Interviewer: The target is ferredoxin-2 from Synechococcus sp.: ATYQVEVIYQGQSQTFTADSDQSVLDSAQAAGVDLPASCLTGVCTTCAARILSGEVDQPDAMGVGPEPAKQGYTLLCVAYPRSDLKIETHKEDELYALQFGQPG

The starting design is a 65-residue minibinder: SREERRAYFEEFKRDMYEQMLRKIARMRREAREGRGLSPAQAEARVESMFRLFRKFVEMALRYLQ

Predicted starting complex, target first:
Amino acid sequence: ATYQVEVIYQGQSQTFTADSDQSVLDSAQAAGVDLPASCLTGVCTTCAARILSGEVDQPDAMGVGPEPAKQGYTLLCVAYPRSDLKIETHKEDELYALQFGQPG
Amino acid sequence: SREERRAYFEEFKRDMYEQMLRKIARMRREAREGRGLSPAQAEARVESMFRLFRKFVEMALRYLQ
């Protein structure tokens, strides 16, 4: 299946299509949409984002615990879309704070 | 508390490492069976995974201070 993905950062929106058998990150790169990336394996959190609407499948998202995942935190490099998506990007620091710390 | 967050992180780290090992075994098995990555690509990915696990730990520790 093919879905529409909208990514939002600092009030700016970009859209692209994503196949359900490719990661959101790979689809963004194929469309020329520049998103944070590093590992591509689910180990690092560079590609961390938060889903505002829609669903993904991310069984290899090792850097995201179950509670942040329930709140929509996602590693785009191993997230496979299951619906149209609306996503806030650049959430690495927010994810670490939610999981491990209490920045002010 | 900080102690509770540190204990949670130690458990998170252990679980993450175990998930890494399972994915590594899966990638190596698939490569031997002619699926997915080549054996050389799989081993390069394994090296990258361990390097990035260390980076994840370093980053998480900054939030536990």

Where do they meet?

Designer: Two binder helices cover the target's loops around Ser38 to Thr45 and Asp60 to Gly65, plus a helix bearing Tyr96 and Phe100. All structures and binding changes here come from a model's predictions, not from measurements.

Interviewer: How does the first candidate, L52E/M59Q, fare?

Designer: Predicted binding is about unchanged, so the starting design stays. On the binder's second helix, Glu52 keeps leucine's contacts with target Cys39 and Cys44, reaches Val43 and hydrogen-bonds to Ser38. Binder Gln59 touches target Tyr96, as methionine does. The cost of burying polar groups may offset the new bond.

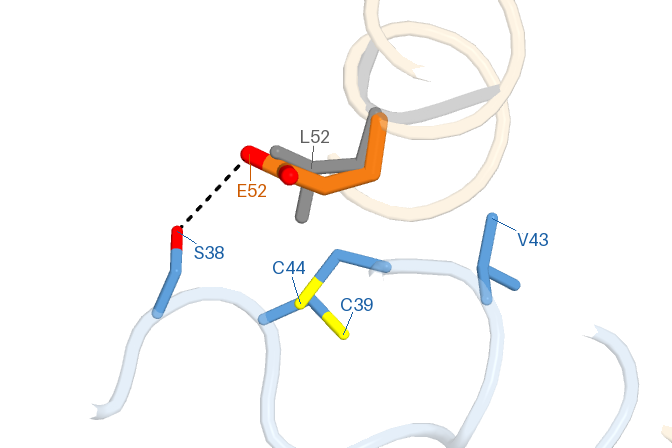
L52E is shown with the old side chain gray, the new one orange, and target Ser38, Cys39, Val43 and Cys44 blue. Each close-up shows one of several predicted models, with close polar atoms joined by dashes; the discussion ignores those that don't recur across predictions.

Interviewer: What about F9L, on the first helix?

Designer: It is predicted to boost binding slightly and becomes the best design so far. Both side chains rest against target Phe100, and the contacts don't explain the gain.

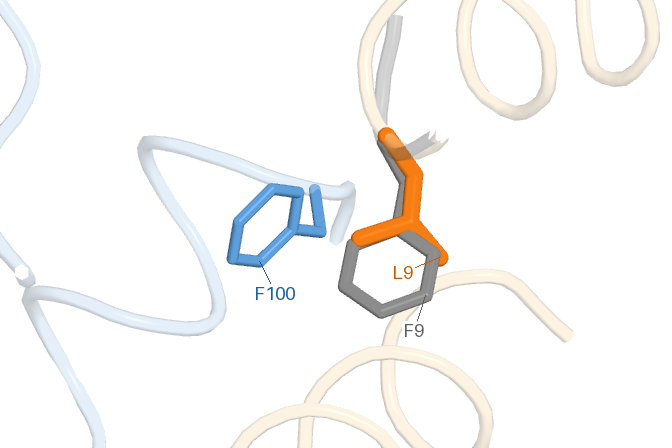
F9L is shown beside target Phe100.

Interviewer: And adding R45K/L52H/M59I?

Designer: This candidate outperforms in silico, and all three mutations carry forward. Binder His52 retains leucine's contacts, adds target Val43 and hydrogen-bonds to Ser38. Binder positions 45 and 59 still touch target Thr41 and Tyr96, respectively. A polar ring may suit this partly polar loop, but no single mutation can take the credit.

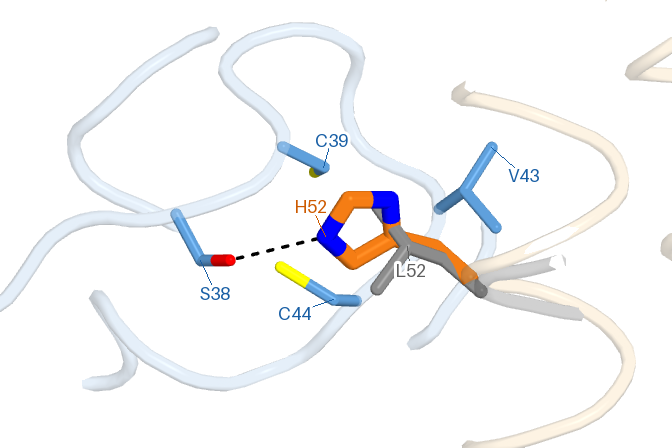
L52H is shown with target Ser38, Cys39, Val43 and Cys44.

Interviewer: What does F56L do?

Designer: It is computed to be unfavorable and is dropped. From the second helix, binder Phe56 spans target Thr45, Gly63, Tyr96 and Phe100. Leucine keeps only the aromatic partners, suggesting that it is too small to bridge the target's helix and loops.

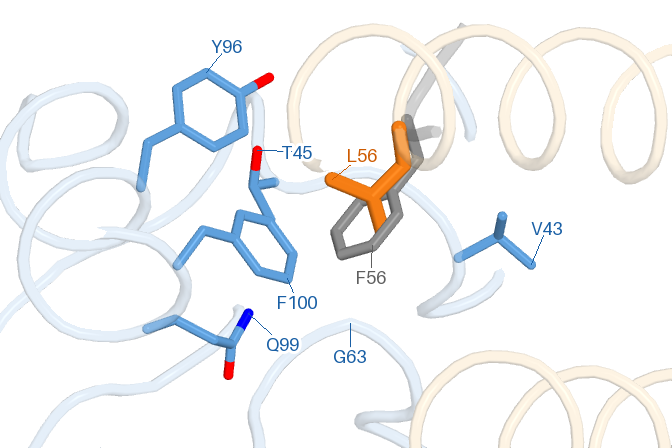
F56L is shown among target Thr45, Gly63, Tyr96 and Phe100.

Interviewer: How about F12M/H52E?

Designer: The pair underperforms the best design so far in silico. On the first helix, binder Phe12 lies across target Gly63 to Gly65, Gln99 and Phe100, and methionine loses Gly65. Binder Glu52 lacks histidine's hydrogen bond to target Ser38. Either loss could matter.

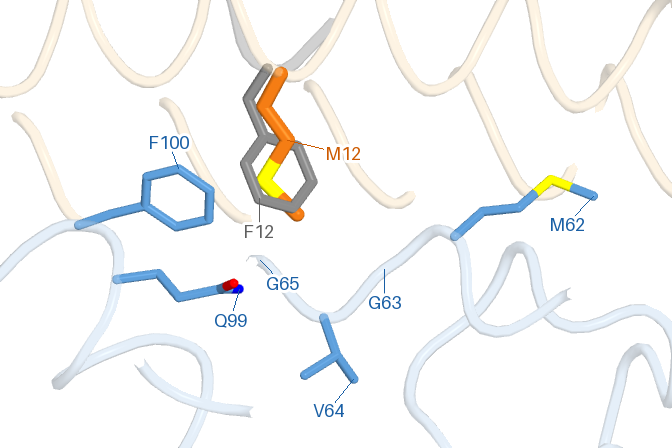
F12M is shown with target Gly63, Val64, Gly65, Gln99 and Phe100.

Interviewer: What happens with M16L/H52I/F53W?

Designer: It is predicted to diminish binding sharply. Beforehand, binder Met16 touches target Val43 and Met62, binder His52 bonds to target Ser38, and binder Phe53 only grazes target Val43. The mutant cannot be placed reliably, so crowding around that valine is just a guess.

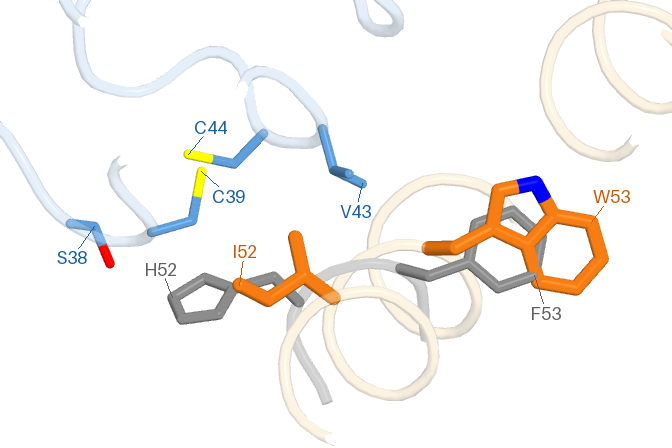
H52I/F53W is shown near target Ser38, Cys39, Val43 and Cys44.

Interviewer: And Q19R/A25K/H52E?

Designer: It comes out about level in silico and is not kept. Binder Arg19 retains glutamine's contact with target Met62 and adds a hydrogen bond to the Pro59 backbone, while binder position 25 has no lasting contact either way. Binder Glu52 loses target Ser38 and Val43. Gains and losses may cancel, or the serine bond may count for little.

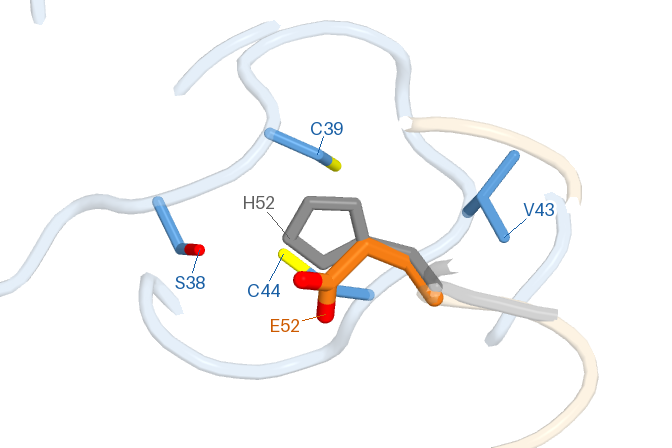
H52E is shown with target Ser38, Cys39, Val43 and Cys44.

Interviewer: Where does F12M/A40E/H52E land?

Designer: It is computed to be unfavorable. Binder Met12 again loses target Gly65, and binder Glu52 the bond to target Ser38, while binder position 40 stays off the interface. Since H52E also appears in a neutral candidate, suspicion falls on F12M: a flat ring may fit better over the target's glycines.

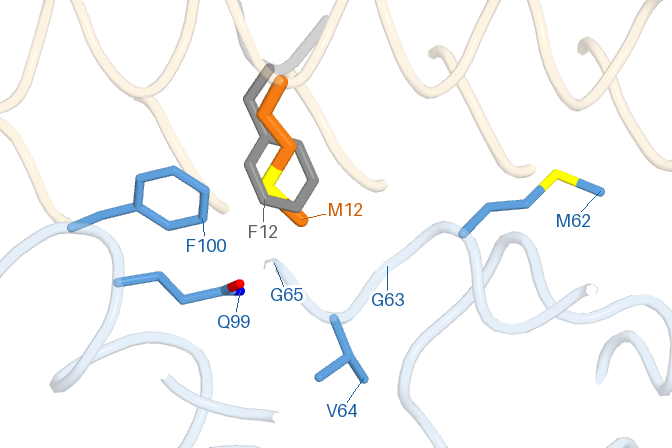
F12M is shown against target Gly63 to Gly65, Gln99 and Phe100.

Interviewer: What of F56V/I59N?

Designer: This candidate underperforms in silico. Binder Val56 gives up all of phenylalanine's partners and touches only target Cys44. Binder Asn59 still meets target Tyr96, but offers less nonpolar surface than isoleucine. The result fits a need for bulk at position 56, though both mutations may contribute.

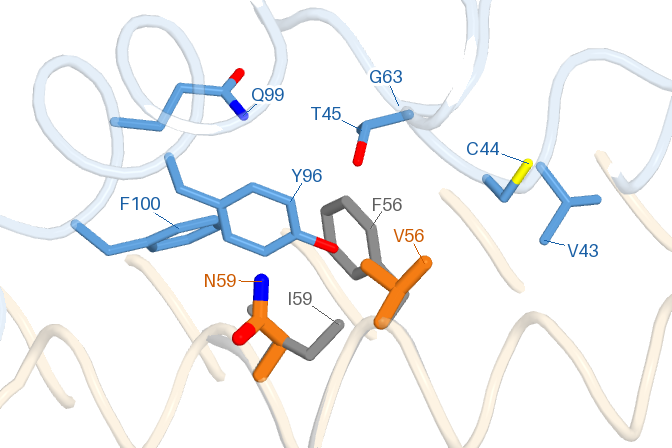
F56V/I59N is shown with target Cys44, Thr45, Gly63, Tyr96 and Phe100.

Interviewer: And Q19W alone?

Designer: That mutation is predicted to diminish binding greatly. Binder Gln19 sits against target Met62, and with tryptophan no dependable arrangement of the complex emerges. Flexible arginine appears tolerated here, so the rigid, bulky ring may be the difficulty.

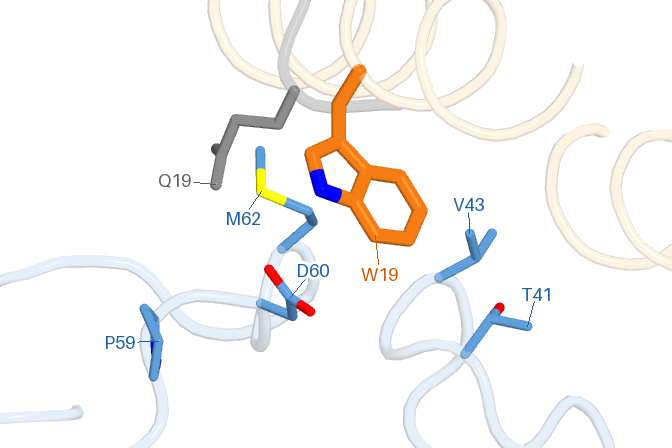
Q19W is shown near target Pro59, Asp60 and Met62.

Interviewer: How does F12W/K45W do?

Designer: It is computed to be strongly unfavorable. Binder Phe12 normally fits between the target's glycine-rich loop and helix, and binder Lys45 touches target Thr41. Tryptophan could be too large at either spot, but the mutant's position is too uncertain to tell.

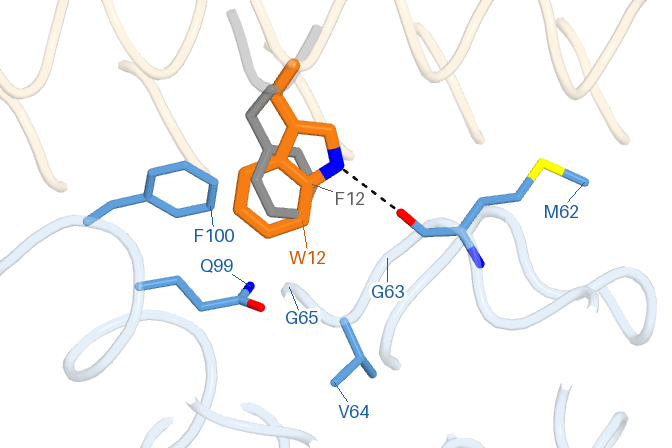
F12W is shown with target Gly63 to Gly65, Gln99 and Phe100.

Interviewer: What about R5V/F12N/K23R?

Designer: It underperforms by a wide margin in silico. In the best design so far, binder Arg5 hydrogen-bonds to the backbone of target Phe100, while binder Lys23 bonds to the backbone of target Thr41 and forms a salt bridge with Asp60. Both change as the binder's Phe12 ring disappears, and without a trustworthy structure the effects can't be separated.

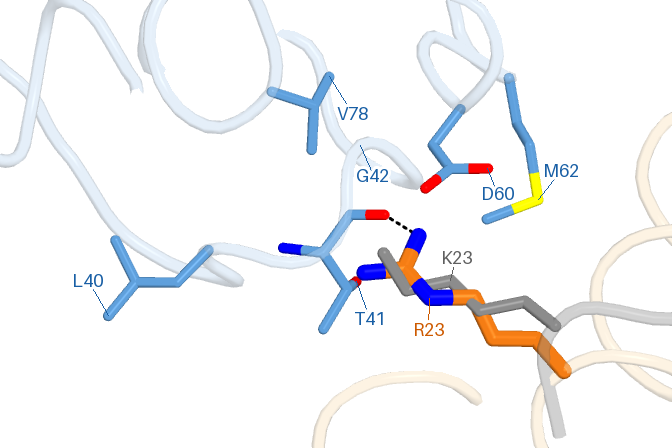
K23R is shown near target Thr41, Asp60 and Met62.

Interviewer: And H52E/Y63R?

Designer: The pair is predicted to diminish binding. Near the binder's end, Tyr63 hydrogen-bonds to target Asp93 and lies along Tyr96, Ala97 and Phe100. Arginine loses Asp93 and Ala97, bonding instead to the target's Gly101 backbone. Binder Glu52 keeps only target Cys44, so the cost may arise at both places.

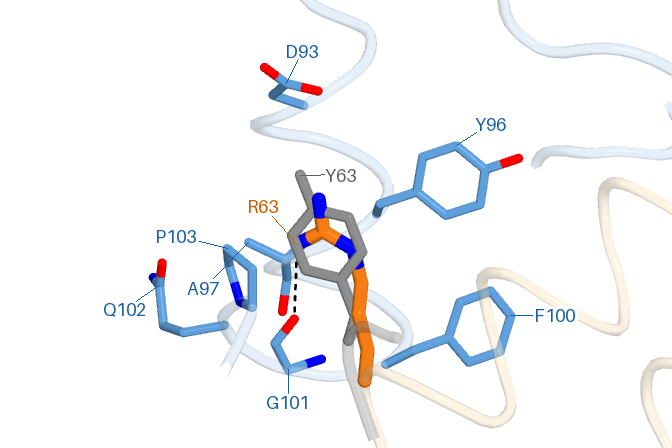
Y63R is shown with target Asp93, Tyr96, Ala97, Phe100 and Gly101.

Interviewer: What comes of M16K/Q19S/Y63M?

Designer: Together they are computed to be highly unfavorable. Binder Lys16 keeps methionine's partners and gains a hydrogen bond to the backbone of target Val43, and binder Ser19 still touches target Met62. Binder Met63 loses tyrosine's bond to target Asp93. Burying lysine's charge among nonpolar side chains may cost more than its bond returns, though that mutation isn't isolated.

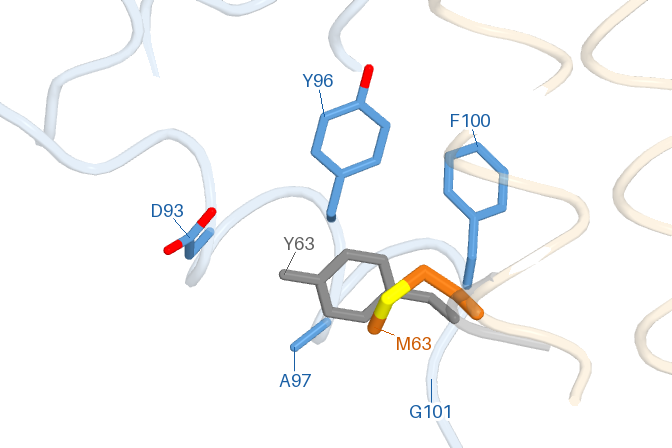
Y63M is shown beside target Asp93, Tyr96, Ala97 and Phe100.

Interviewer: How about L9F/K45R/I59R?

Designer: In silico it underperforms, leaving the best design so far in place. Binder Arg59 stays on target Tyr96 and adds salt bridges to Glu92 and Asp93. The two reversions keep their contacts with target Phe100 and Thr41, although L9F undoes a slight earlier gain. Exposed salt bridges often contribute little, which may apply here.

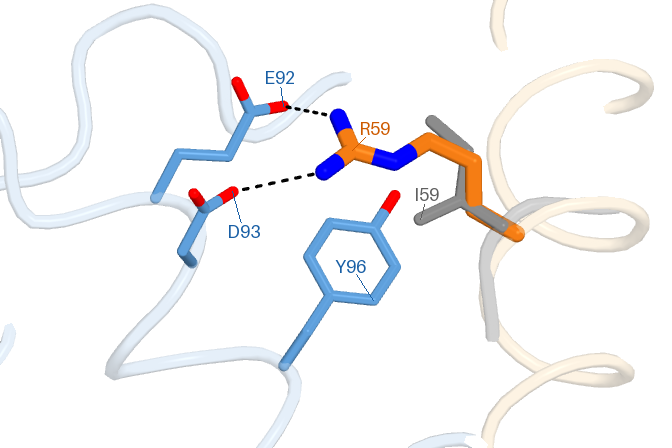
I59R is shown with target Glu92, Asp93 and Tyr96.

Interviewer: And M16H/G34R?

Designer: This candidate is predicted to boost binding and becomes the best design so far. Binder His16 preserves methionine's contacts with target Val43 and Met62 and adds a hydrogen bond to the Val43 backbone. Unlike lysine, histidine can donate that bond while uncharged, which may suit these nonpolar neighbors. Position 34, in the binder's loop, makes no persistent contact before or after. Elsewhere, binder Tyr63 loses its bond to target Asp93.

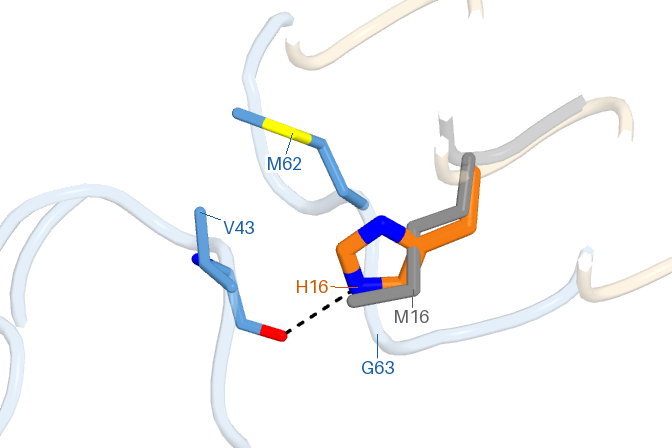
M16H is shown with target Val43, Met62 and Gly63.

Interviewer: What does H16M do, with binder Arg34 retained?

Designer: The reversal is computed to be unfavorable, so histidine stays. Methionine still touches target Val43 and Met62 but cannot make the backbone hydrogen bond. This isolates a benefit from binder His16, plausibly through that bond.

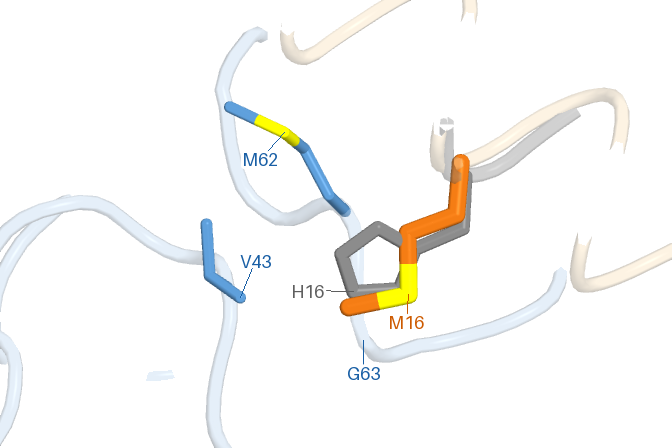
H16M is shown beside target Val43, Met62 and Gly63.

Interviewer: And R5S/H16L/I59Y?

Designer: It underperforms heavily in silico and is discarded. Binder Ser5 loses arginine's backbone bond and merely brushes target Phe100 and Gly101. Binder Leu16 keeps target Met62 but loses Val43. Binder Tyr59 stays on target Tyr96, reaches Glu92 and hydrogen-bonds to Asp93, which apparently cannot compensate.

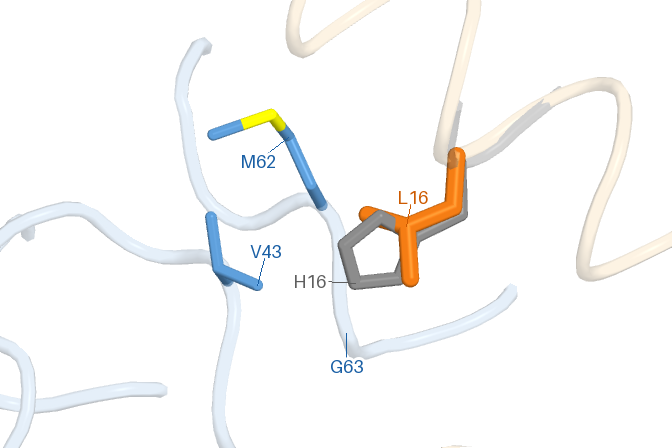
H16L is shown with target Val43, Met62 and Gly63.

Interviewer: Which design is best overall?

Designer: The one carrying F9L/M16H/G34R/R45K/L52H/M59I. It far outperforms the starting design in silico, with moderate confidence in its predicted interface.

Its sequence is: SREERRAYLEEFKRDHYEQMLRKIARMRREARERRGLSPAQAEAKVESMFRHFRKFVEIALRYLQ

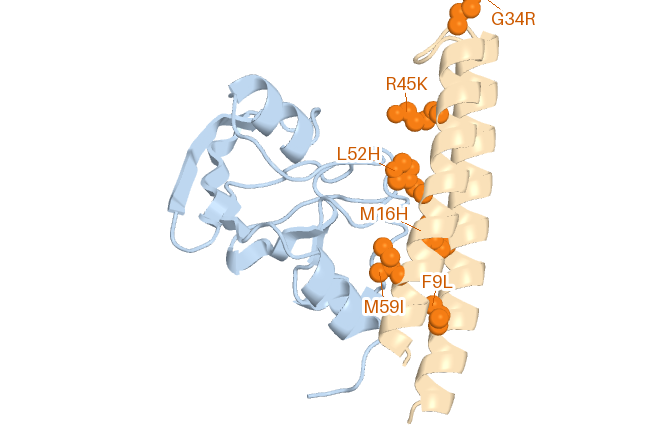
The final complex is shown with the target pale blue, the binder pale orange, and side chains that differ from the start as orange spheres.

Interviewer: So what does this target want from a binder?

Designer: The predictions favor phenylalanine at binder positions 12 and 56, bridging the target's loops and the helix that carries Phe100. Binder Leu9, Ile59 and Tyr63 add largely nonpolar cover along that helix. At binder position 16 they favor histidine, which combines close contact with a hydrogen bond to the backbone of target Val43. Binder His52 belongs to a favorable combination, though its own share is uncertain. The best design also keeps binder Arg5 at the backbone of target Phe100, and binder Lys23 and Arg26 paired with target Asp60.

The predictions argue against smaller side chains at binder position 56 and tryptophan at 19. Candidates that replace binder Phe12 or Tyr63, or put leucine or lysine at 16, also underperform, always alongside other mutations. An extra hydrogen bond or salt bridge is no guarantee of a gain: the clearest predicted benefit comes from a side chain that adds one while keeping the existing fit and needing no charge.